Side-chain swaps in a minibinder against a Kordiimonas Hpt domain-containing protein

The starting design is a 73-residue helical minibinder that lays its second and third helices against helices of its target, an Hpt domain-containing protein from Kordiimonas. All structures and binding outcomes here are computed, not measured.

Target sequence: MGDTYPVFDESVFERMKSDVGDDVALMLLGSLQGEIGKGAVALRQHFIAQDYHMLENQAHALKSAVRSFGAMKLGEACLELEMAGKENRSWSELEQLLNDFESVSDETLSALKQ

Starting binder sequence: DDDDDEDESRKRRRFRRRLKKLRDRAKKKLEKNGDDKKLKKLLKIIEQALENFDKISIAEISIFINQAEEMLA

Predicted complex (target, then binder):
Amino acid sequence: MGDTYPVFDESVFERMKSDVGDDVALMLLGSLQGEIGKGAVALRQHFIAQDYHMLENQAHALKSAVRSFGAMKLGEACLELEMAGKENRSWSELEQLLNDFESVSDETLSALKQ
Amino acid sequence: DDDDDEDESRKRRRFRRRLKKLRDRAKKKLEKNGDDKKLKKLLKIIEQALENFDKISIAEISIFINQAEEMLA
Repeated sequence: MGDTYPVFDESVFERMKSDVGDDVALMLLGSLQGEIGKGAVALRQHFIAQDYHMLENQAHALKSAVRSFGAMKLGEACLELEMAGKENRSWSELEQLLNDFESVSDETLSALKQ
Repeated sequence: DDDDDEDESRKRRRFRRRLKKLRDRAKKKLEKNGDDKKLKKLLKIIEQALENFDKISIAEISIFINQAEEMLA
């Protein structure tokens, strides 16, 4: 892919702060970090269980959450997992996508702590 | 999907109601512990979220409610 998505688009978060206030936005950002962690654990568990449907649904939900905060690179990793699950792609391919997702998840969490 | 707006409206009503309940719980806890600075700040943040509710997406408010519930538990 020639496109590069930002790990964290701060302009999205700045707009959120303008809309709802700094304190609400900061609380929301902290909550997102928890959701990313829980979502990553769930995705790995669904992969181990070889459950296409649950993996697709978890990836879809996490995609929506991270995109709303400007975590666009992680959003794209979620989309790839969602589509691979929906299309019943091989579990070897799903493992590669999940490994990539976990790497981007760690990168995203580091960026959000700043 | 064409039904996303209707489902979102229903979800928003439920979330607003839950958020109002959280506000009331925070107020009651603060009556017992009037010097609790963390609780005062949480109540203020919940009231701000209610005031700006229409500007907060469903994903954002869902995460907010979960966090506020944990903090008030």

Along binder helix 2, Leu42, Ile45 and Ala49 cover target Asp23, Val24 and Met27, while binder Asn52, Lys55 and the loop residue Ile56 meet target Asp19 or Val20. On helix 3, Glu60 touches target Met16, Leu28 and Phe69, and binder Ile63, Phe64 and Gln67 lie along the target stretch from Val24 to Glu35. Binder Glu70 forms a salt bridge with target Lys38. Each mutant carries one swap in the binder and is compared with the parent, the best design up to that point.

1. With p.Phe64Leu, computed binding goes down. The parent's ring rests on target Val24, Met27 and Leu28, whereas the mutant cannot be placed reliably. Leucine is also hydrophobic, but may be too small to cover this patch.

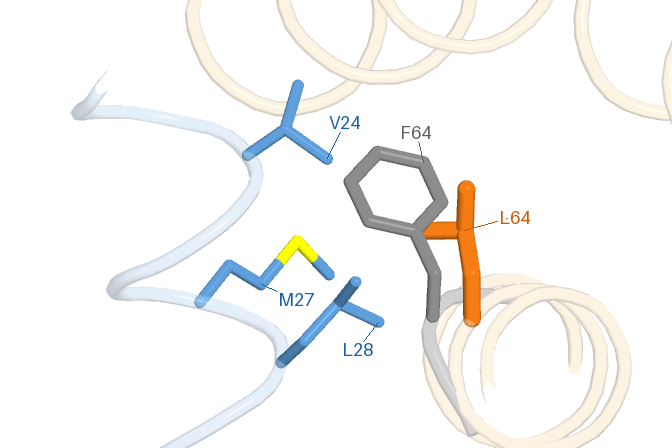
The p.Phe64Leu swap is shown with the old side chain in gray, the new one in orange, and target Val24, Met27 and Leu28 in blue. Throughout, dashed lines are the polar contacts of just the one model drawn; the discussion ignores those that don't recur across predictions.

2. The swap p.Phe64Gln makes predicted binding much weaker. No dependable pose emerges. Glutamine offers a polar amide to the same greasy patch, where it would probably shed water without gaining hydrogen bonds in return.

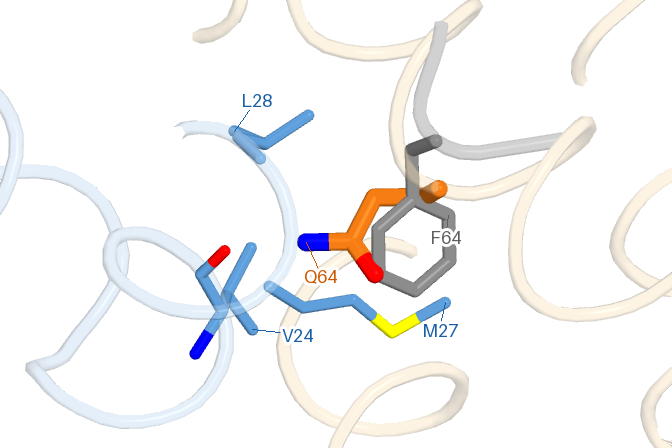
The p.Phe64Gln mutant is laid onto the parent's pose beside target Val24, Met27 and Leu28.

3. The p.Gln67His mutant scores far above the parent. Like glutamine, histidine touches target Met27 and hydrogen-bonds to Ser31, but it also packs against that serine. A compact ring plausibly holds the polar contact while fitting the surface more closely. Although binder Glu60 loses touch with target Leu28, this mutant becomes the parent.

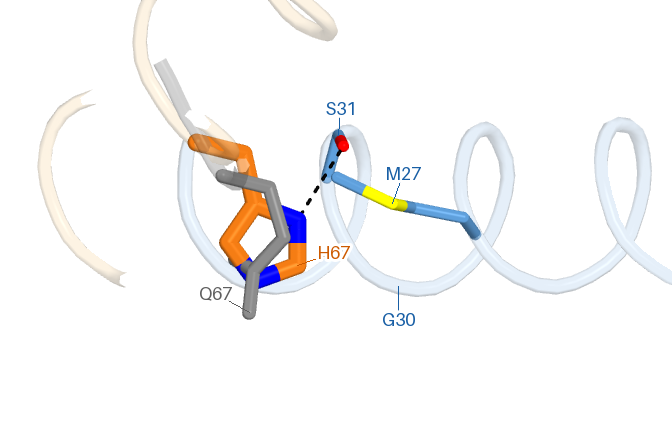
The p.Gln67His swap appears with target Met27, Gly30 and Ser31.

4. In the His67 background, p.Phe64Leu has a strongly negative predicted effect. Phenylalanine here reaches target Met27 and Leu28; leucine reaches only Met27. Binder Leu42, Ile45 and Ala49 also lose contacts, while Gln48 and Ile63 gain some, suggesting that the smaller residue shifts how both helices sit. Phe64 stays.

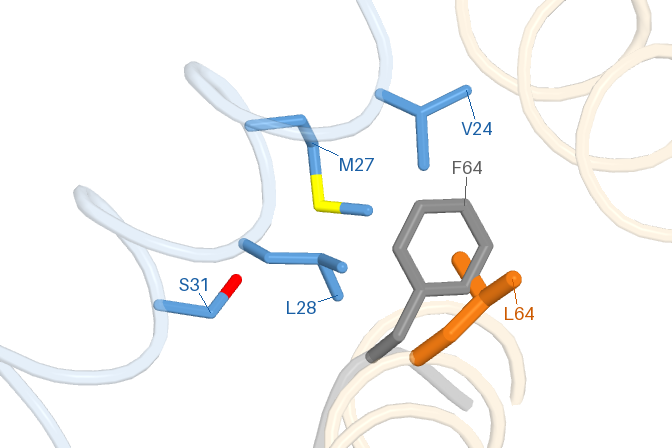
Target Val24, Met27, Leu28 and Ser31 are drawn around p.Phe64Leu.

5. Computed binding drops sharply with p.Glu60Tyr. Glutamate lies against target Met16, Ser68 and Phe69. Tyrosine keeps Met16 and Phe69, adds Leu28 and hydrogen-bonds to the Ser68 backbone. However, binder Ile63 parts from target Leu32 and Glu35, and binder Ala49 from target Val24, so the ring may gain its contacts at its neighbours' expense.

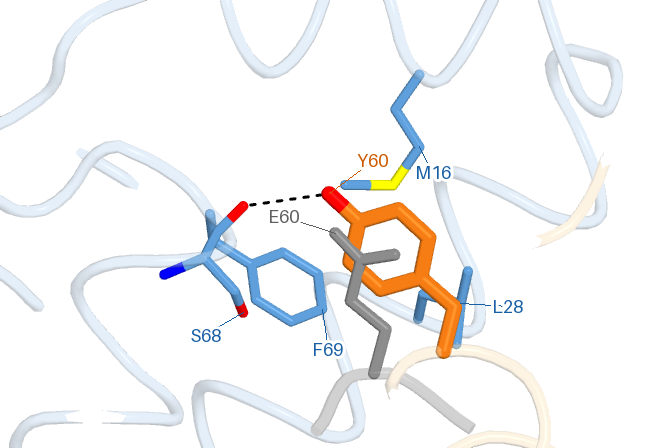
The p.Glu60Tyr swap is seen with target Met16, Leu28, Ser68 and Phe69.

6. On helix 2, p.Ile45Lys is expected to hurt greatly. Isoleucine spans target Asp23, Val24 and Met27, and the mutant's placement is uncertain. Lysine could in principle pair with the aspartate, but branched hydrocarbon against the valine and methionine seems to matter more.

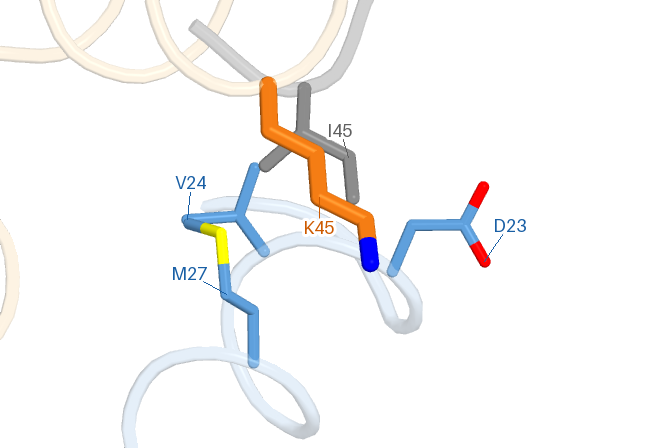
Target Asp23, Val24 and Met27 accompany p.Ile45Lys.

7. The p.Ala49Met mutant scores far below the parent. Alanine sits on target Val24, whereas methionine extends to Leu28. Binder Gln48 takes up target Val24 and binder Ile63 gains target Ala65, but binder Leu42 and Asn52 lose target Met27 and Val20, respectively. The longer side chain probably unseats helix 2.

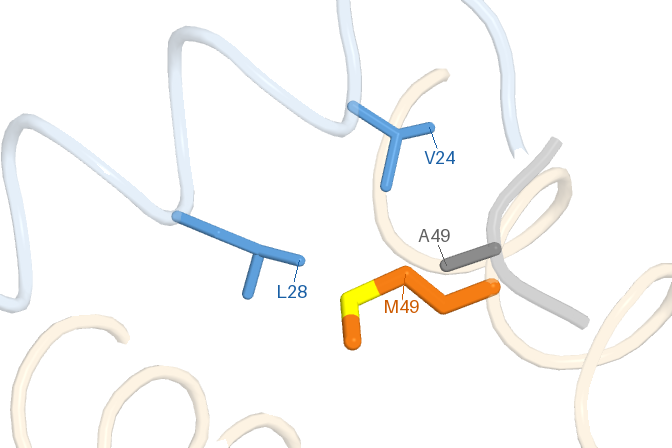
The p.Ala49Met swap is drawn beside target Val24 and Leu28.

8. Predicted binding is far weaker with p.Leu42Glu. Leucine leans on target Met27 in the parent, and the mutant has no well-defined bound position. A carboxylate is likely a poor partner for the nonpolar methionine side chain.

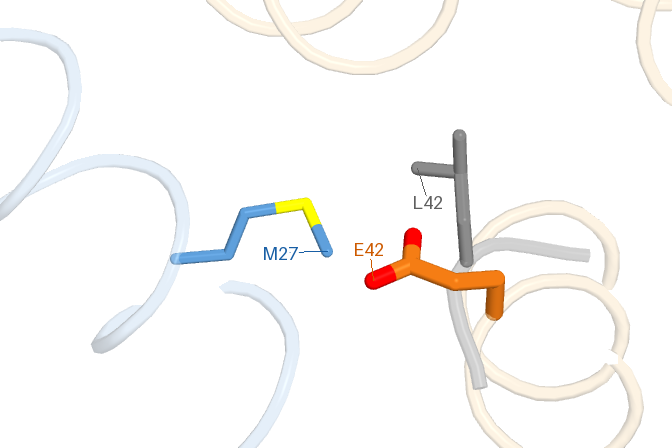
This close-up shows p.Leu42Glu with target Met27.

9. On helix 3, the predicted effect of p.Ile63Gln is large and negative. Isoleucine nestles among target Ser31, Leu32, Glu35 and Phe69. The mutant gives no trustworthy complex to compare, but an amide presumably suits the leucine and phenylalanine poorly.

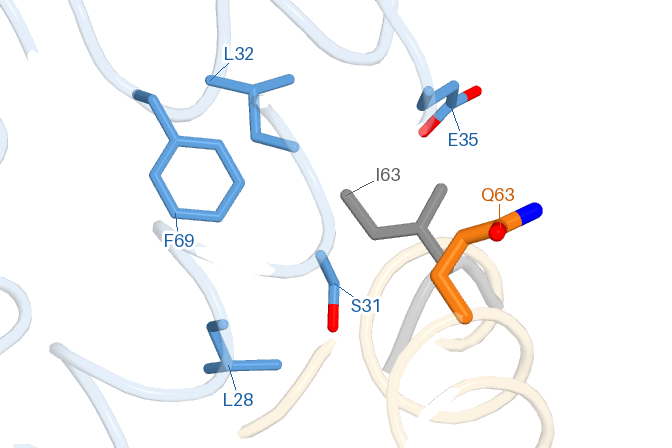
Target Leu28, Ser31, Leu32, Glu35 and Phe69 are shown around p.Ile63Gln.

10. With p.Glu60Trp, computed binding falls steeply. Tryptophan trades target Met16 for Leu28, stays against Ser68 and Phe69, and hydrogen-bonds to Ser68. Meanwhile binder Ile63 loses target Leu32 and Phe69. As with tyrosine, a bulky ring appears to disturb nearby packing that is worth more than the new hydrogen bond.

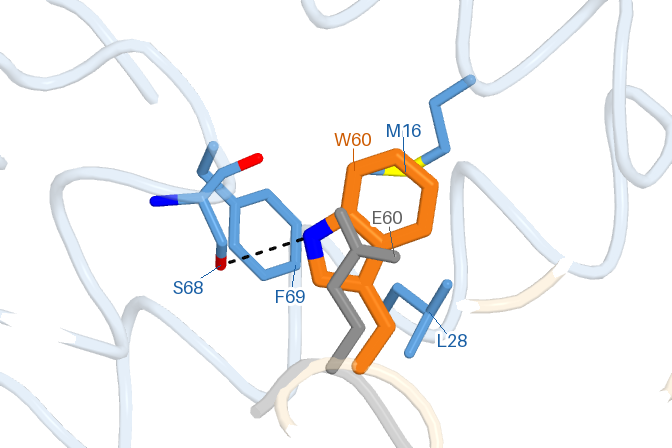
The p.Glu60Trp swap appears with target Met16, Leu28, Ser68 and Phe69.

11. The swap p.Phe64Trp is expected to hurt severely. Phenylalanine's fit on target Met27 and Leu28 gives way to an unresolved pose. Taken with leucine and glutamine, this suggests that the site favors the size and shape of a phenyl ring, beyond hydrophobicity alone.

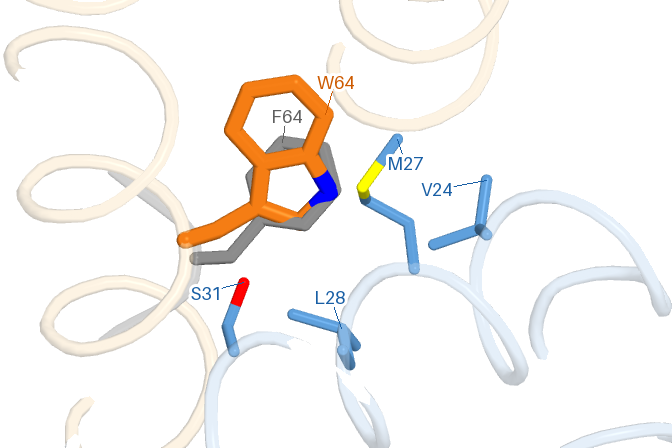
The p.Phe64Trp swap is pictured with target Val24, Met27, Leu28 and Ser31.

12. For p.Ile63Arg, predicted binding is much weaker. Arginine forms a salt bridge with target Glu35 and touches Ala65, but gives up Ser31, Leu32 and Phe69. Binder His67 also loses its hydrogen bond to target Ser31, and binder Glu60 its contact with target Ser68. The charge pair apparently cannot repay these losses.

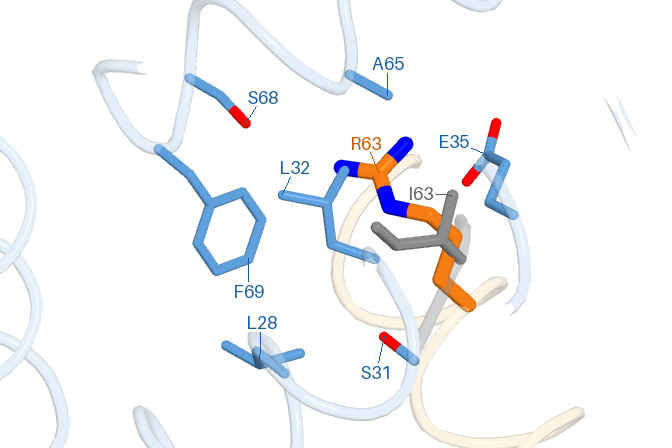
Target Leu28, Ser31, Leu32, Glu35, Ala65, Ser68 and Phe69 are drawn with p.Ile63Arg.

13. The p.His67Phe mutant scores far below the parent. Histidine contacts target Met27 and hydrogen-bonds to Ser31, while the mutant finds no convincing pose. Phenylalanine retains a ring but has no polar atoms, which points to the hydrogen bond as part of histidine's value.

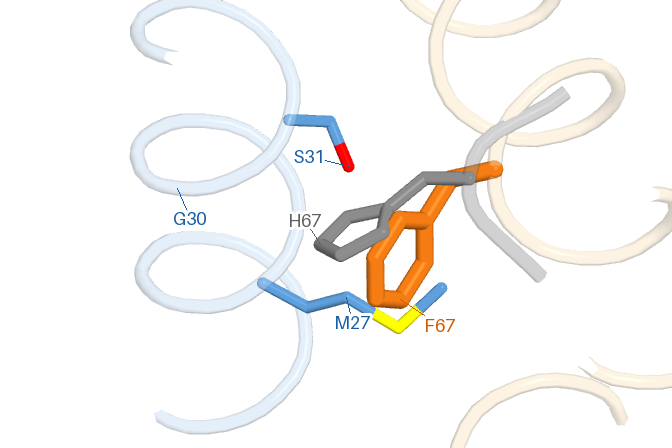
The p.His67Phe swap is shown beside target Met27, Gly30 and Ser31.

14. On helix 1, p.Asp7Glu leaves computed binding essentially unchanged. Neither residue makes lasting contact with the target, and the charge is conserved, consistent with a neutral swap. The parent keeps Asp7.

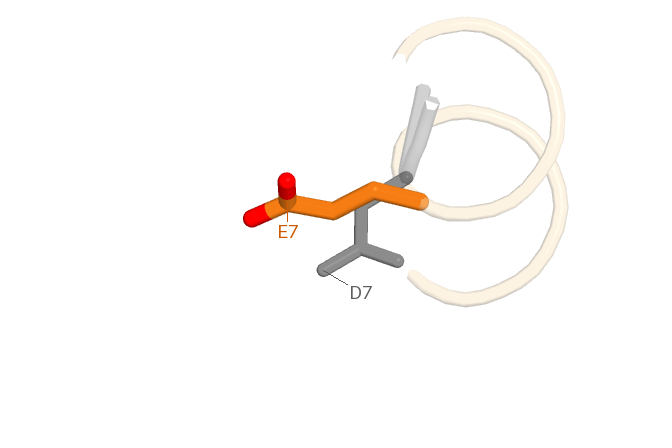
The p.Asp7Glu swap is shown with no target residue near enough to draw.

15. The predicted effect of p.Ile63Ala is negative. Alanine still touches target Ser31 and Glu35 but falls short of Leu32 and Phe69. New contacts, from binder Ala59 to target Ala65 and binder His67 to target Gly30, do not appear to compensate. The penalty is milder than for glutamine or arginine, perhaps because alanine brings no polar group into the site.

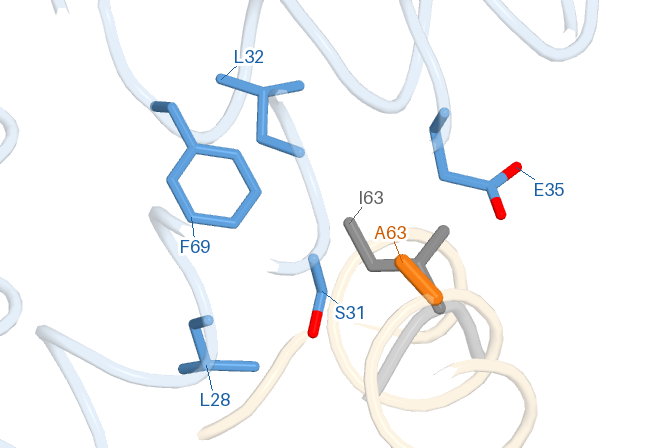
Target Leu28, Ser31, Leu32, Glu35 and Phe69 frame p.Ile63Ala.

16. Computed binding goes far down with p.Leu42Gly. The side chain that meets target Met27 is removed, and the mutant's position is unclear. Since glutamate also fares badly here, lost hydrophobic contact is a plausible shared cause; glycine may additionally loosen helix 2.

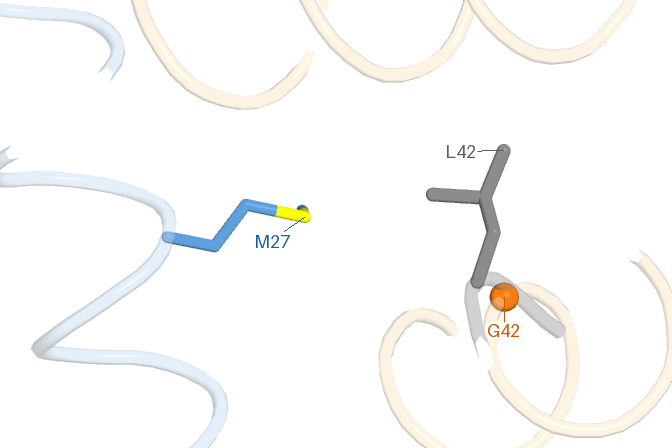
The p.Leu42Gly swap is drawn with target Met27.

17. With p.Glu60Gln, predicted binding is stronger. Glutamine leaves target Met16, remains against Ser68 and Phe69, and hydrogen-bonds to the Ser68 backbone, while binder Ile56 gains target Leu28. Unlike charged glutamate, the amide can donate a hydrogen bond, and unlike the aromatic replacements it leaves the contacts of binder Ile63 intact. That combination may explain the gain, and the swap is carried forward.

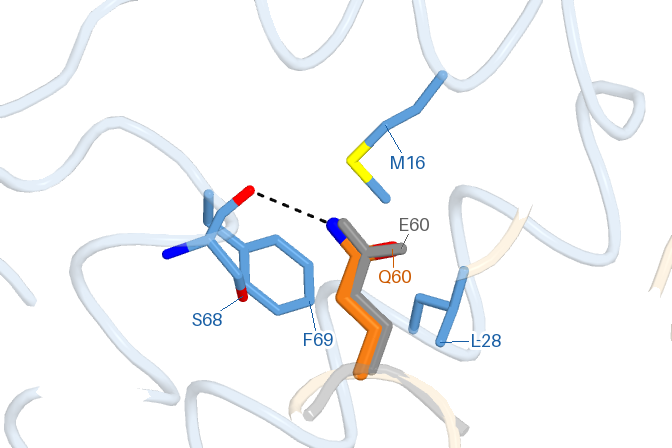
The p.Glu60Gln swap appears with target Met16, Leu28, Ser68 and Phe69.

The best design overall combines p.Gln67His and p.Glu60Gln. It scores far above the starting design, and its interface is predicted with confidence.

Final binder sequence: DDDDDEDESRKRRRFRRRLKKLRDRAKKKLEKNGDDKKLKKLLKIIEQALENFDKISIAQISIFINHAEEMLA

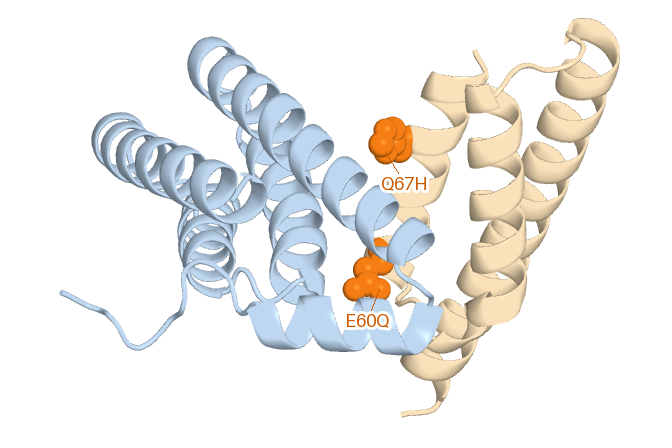
The whole final complex is shown with the target in pale blue, the binder in pale orange, and side chains that differ from the start as orange spheres.

For this target, the predictions favor a closely fitted hydrophobic core flanked by compact hydrogen-bonding residues. On binder helix 2, that means aliphatic Leu42 and Ile45 and a small Ala49 over the patch formed by target Val24 and Met27. On helix 3, it means Phe64 against target Met27 and Leu28, and binder Ile63 reaching target Leu32 and Phe69. Beside this core, binder His67 suits target Ser31, and binder Gln60 suits the backbone of target Ser68. The salt bridge from binder Glu70 to target Lys38 persists, though no mutant tests it. The predictions disfavor polar, charged or shortened replacements in the core, added bulk at binder positions 49, 60 and 64, and a ring that cannot hydrogen-bond at position 67. A new hydrogen bond or salt bridge is expected to help only where the existing packing survives.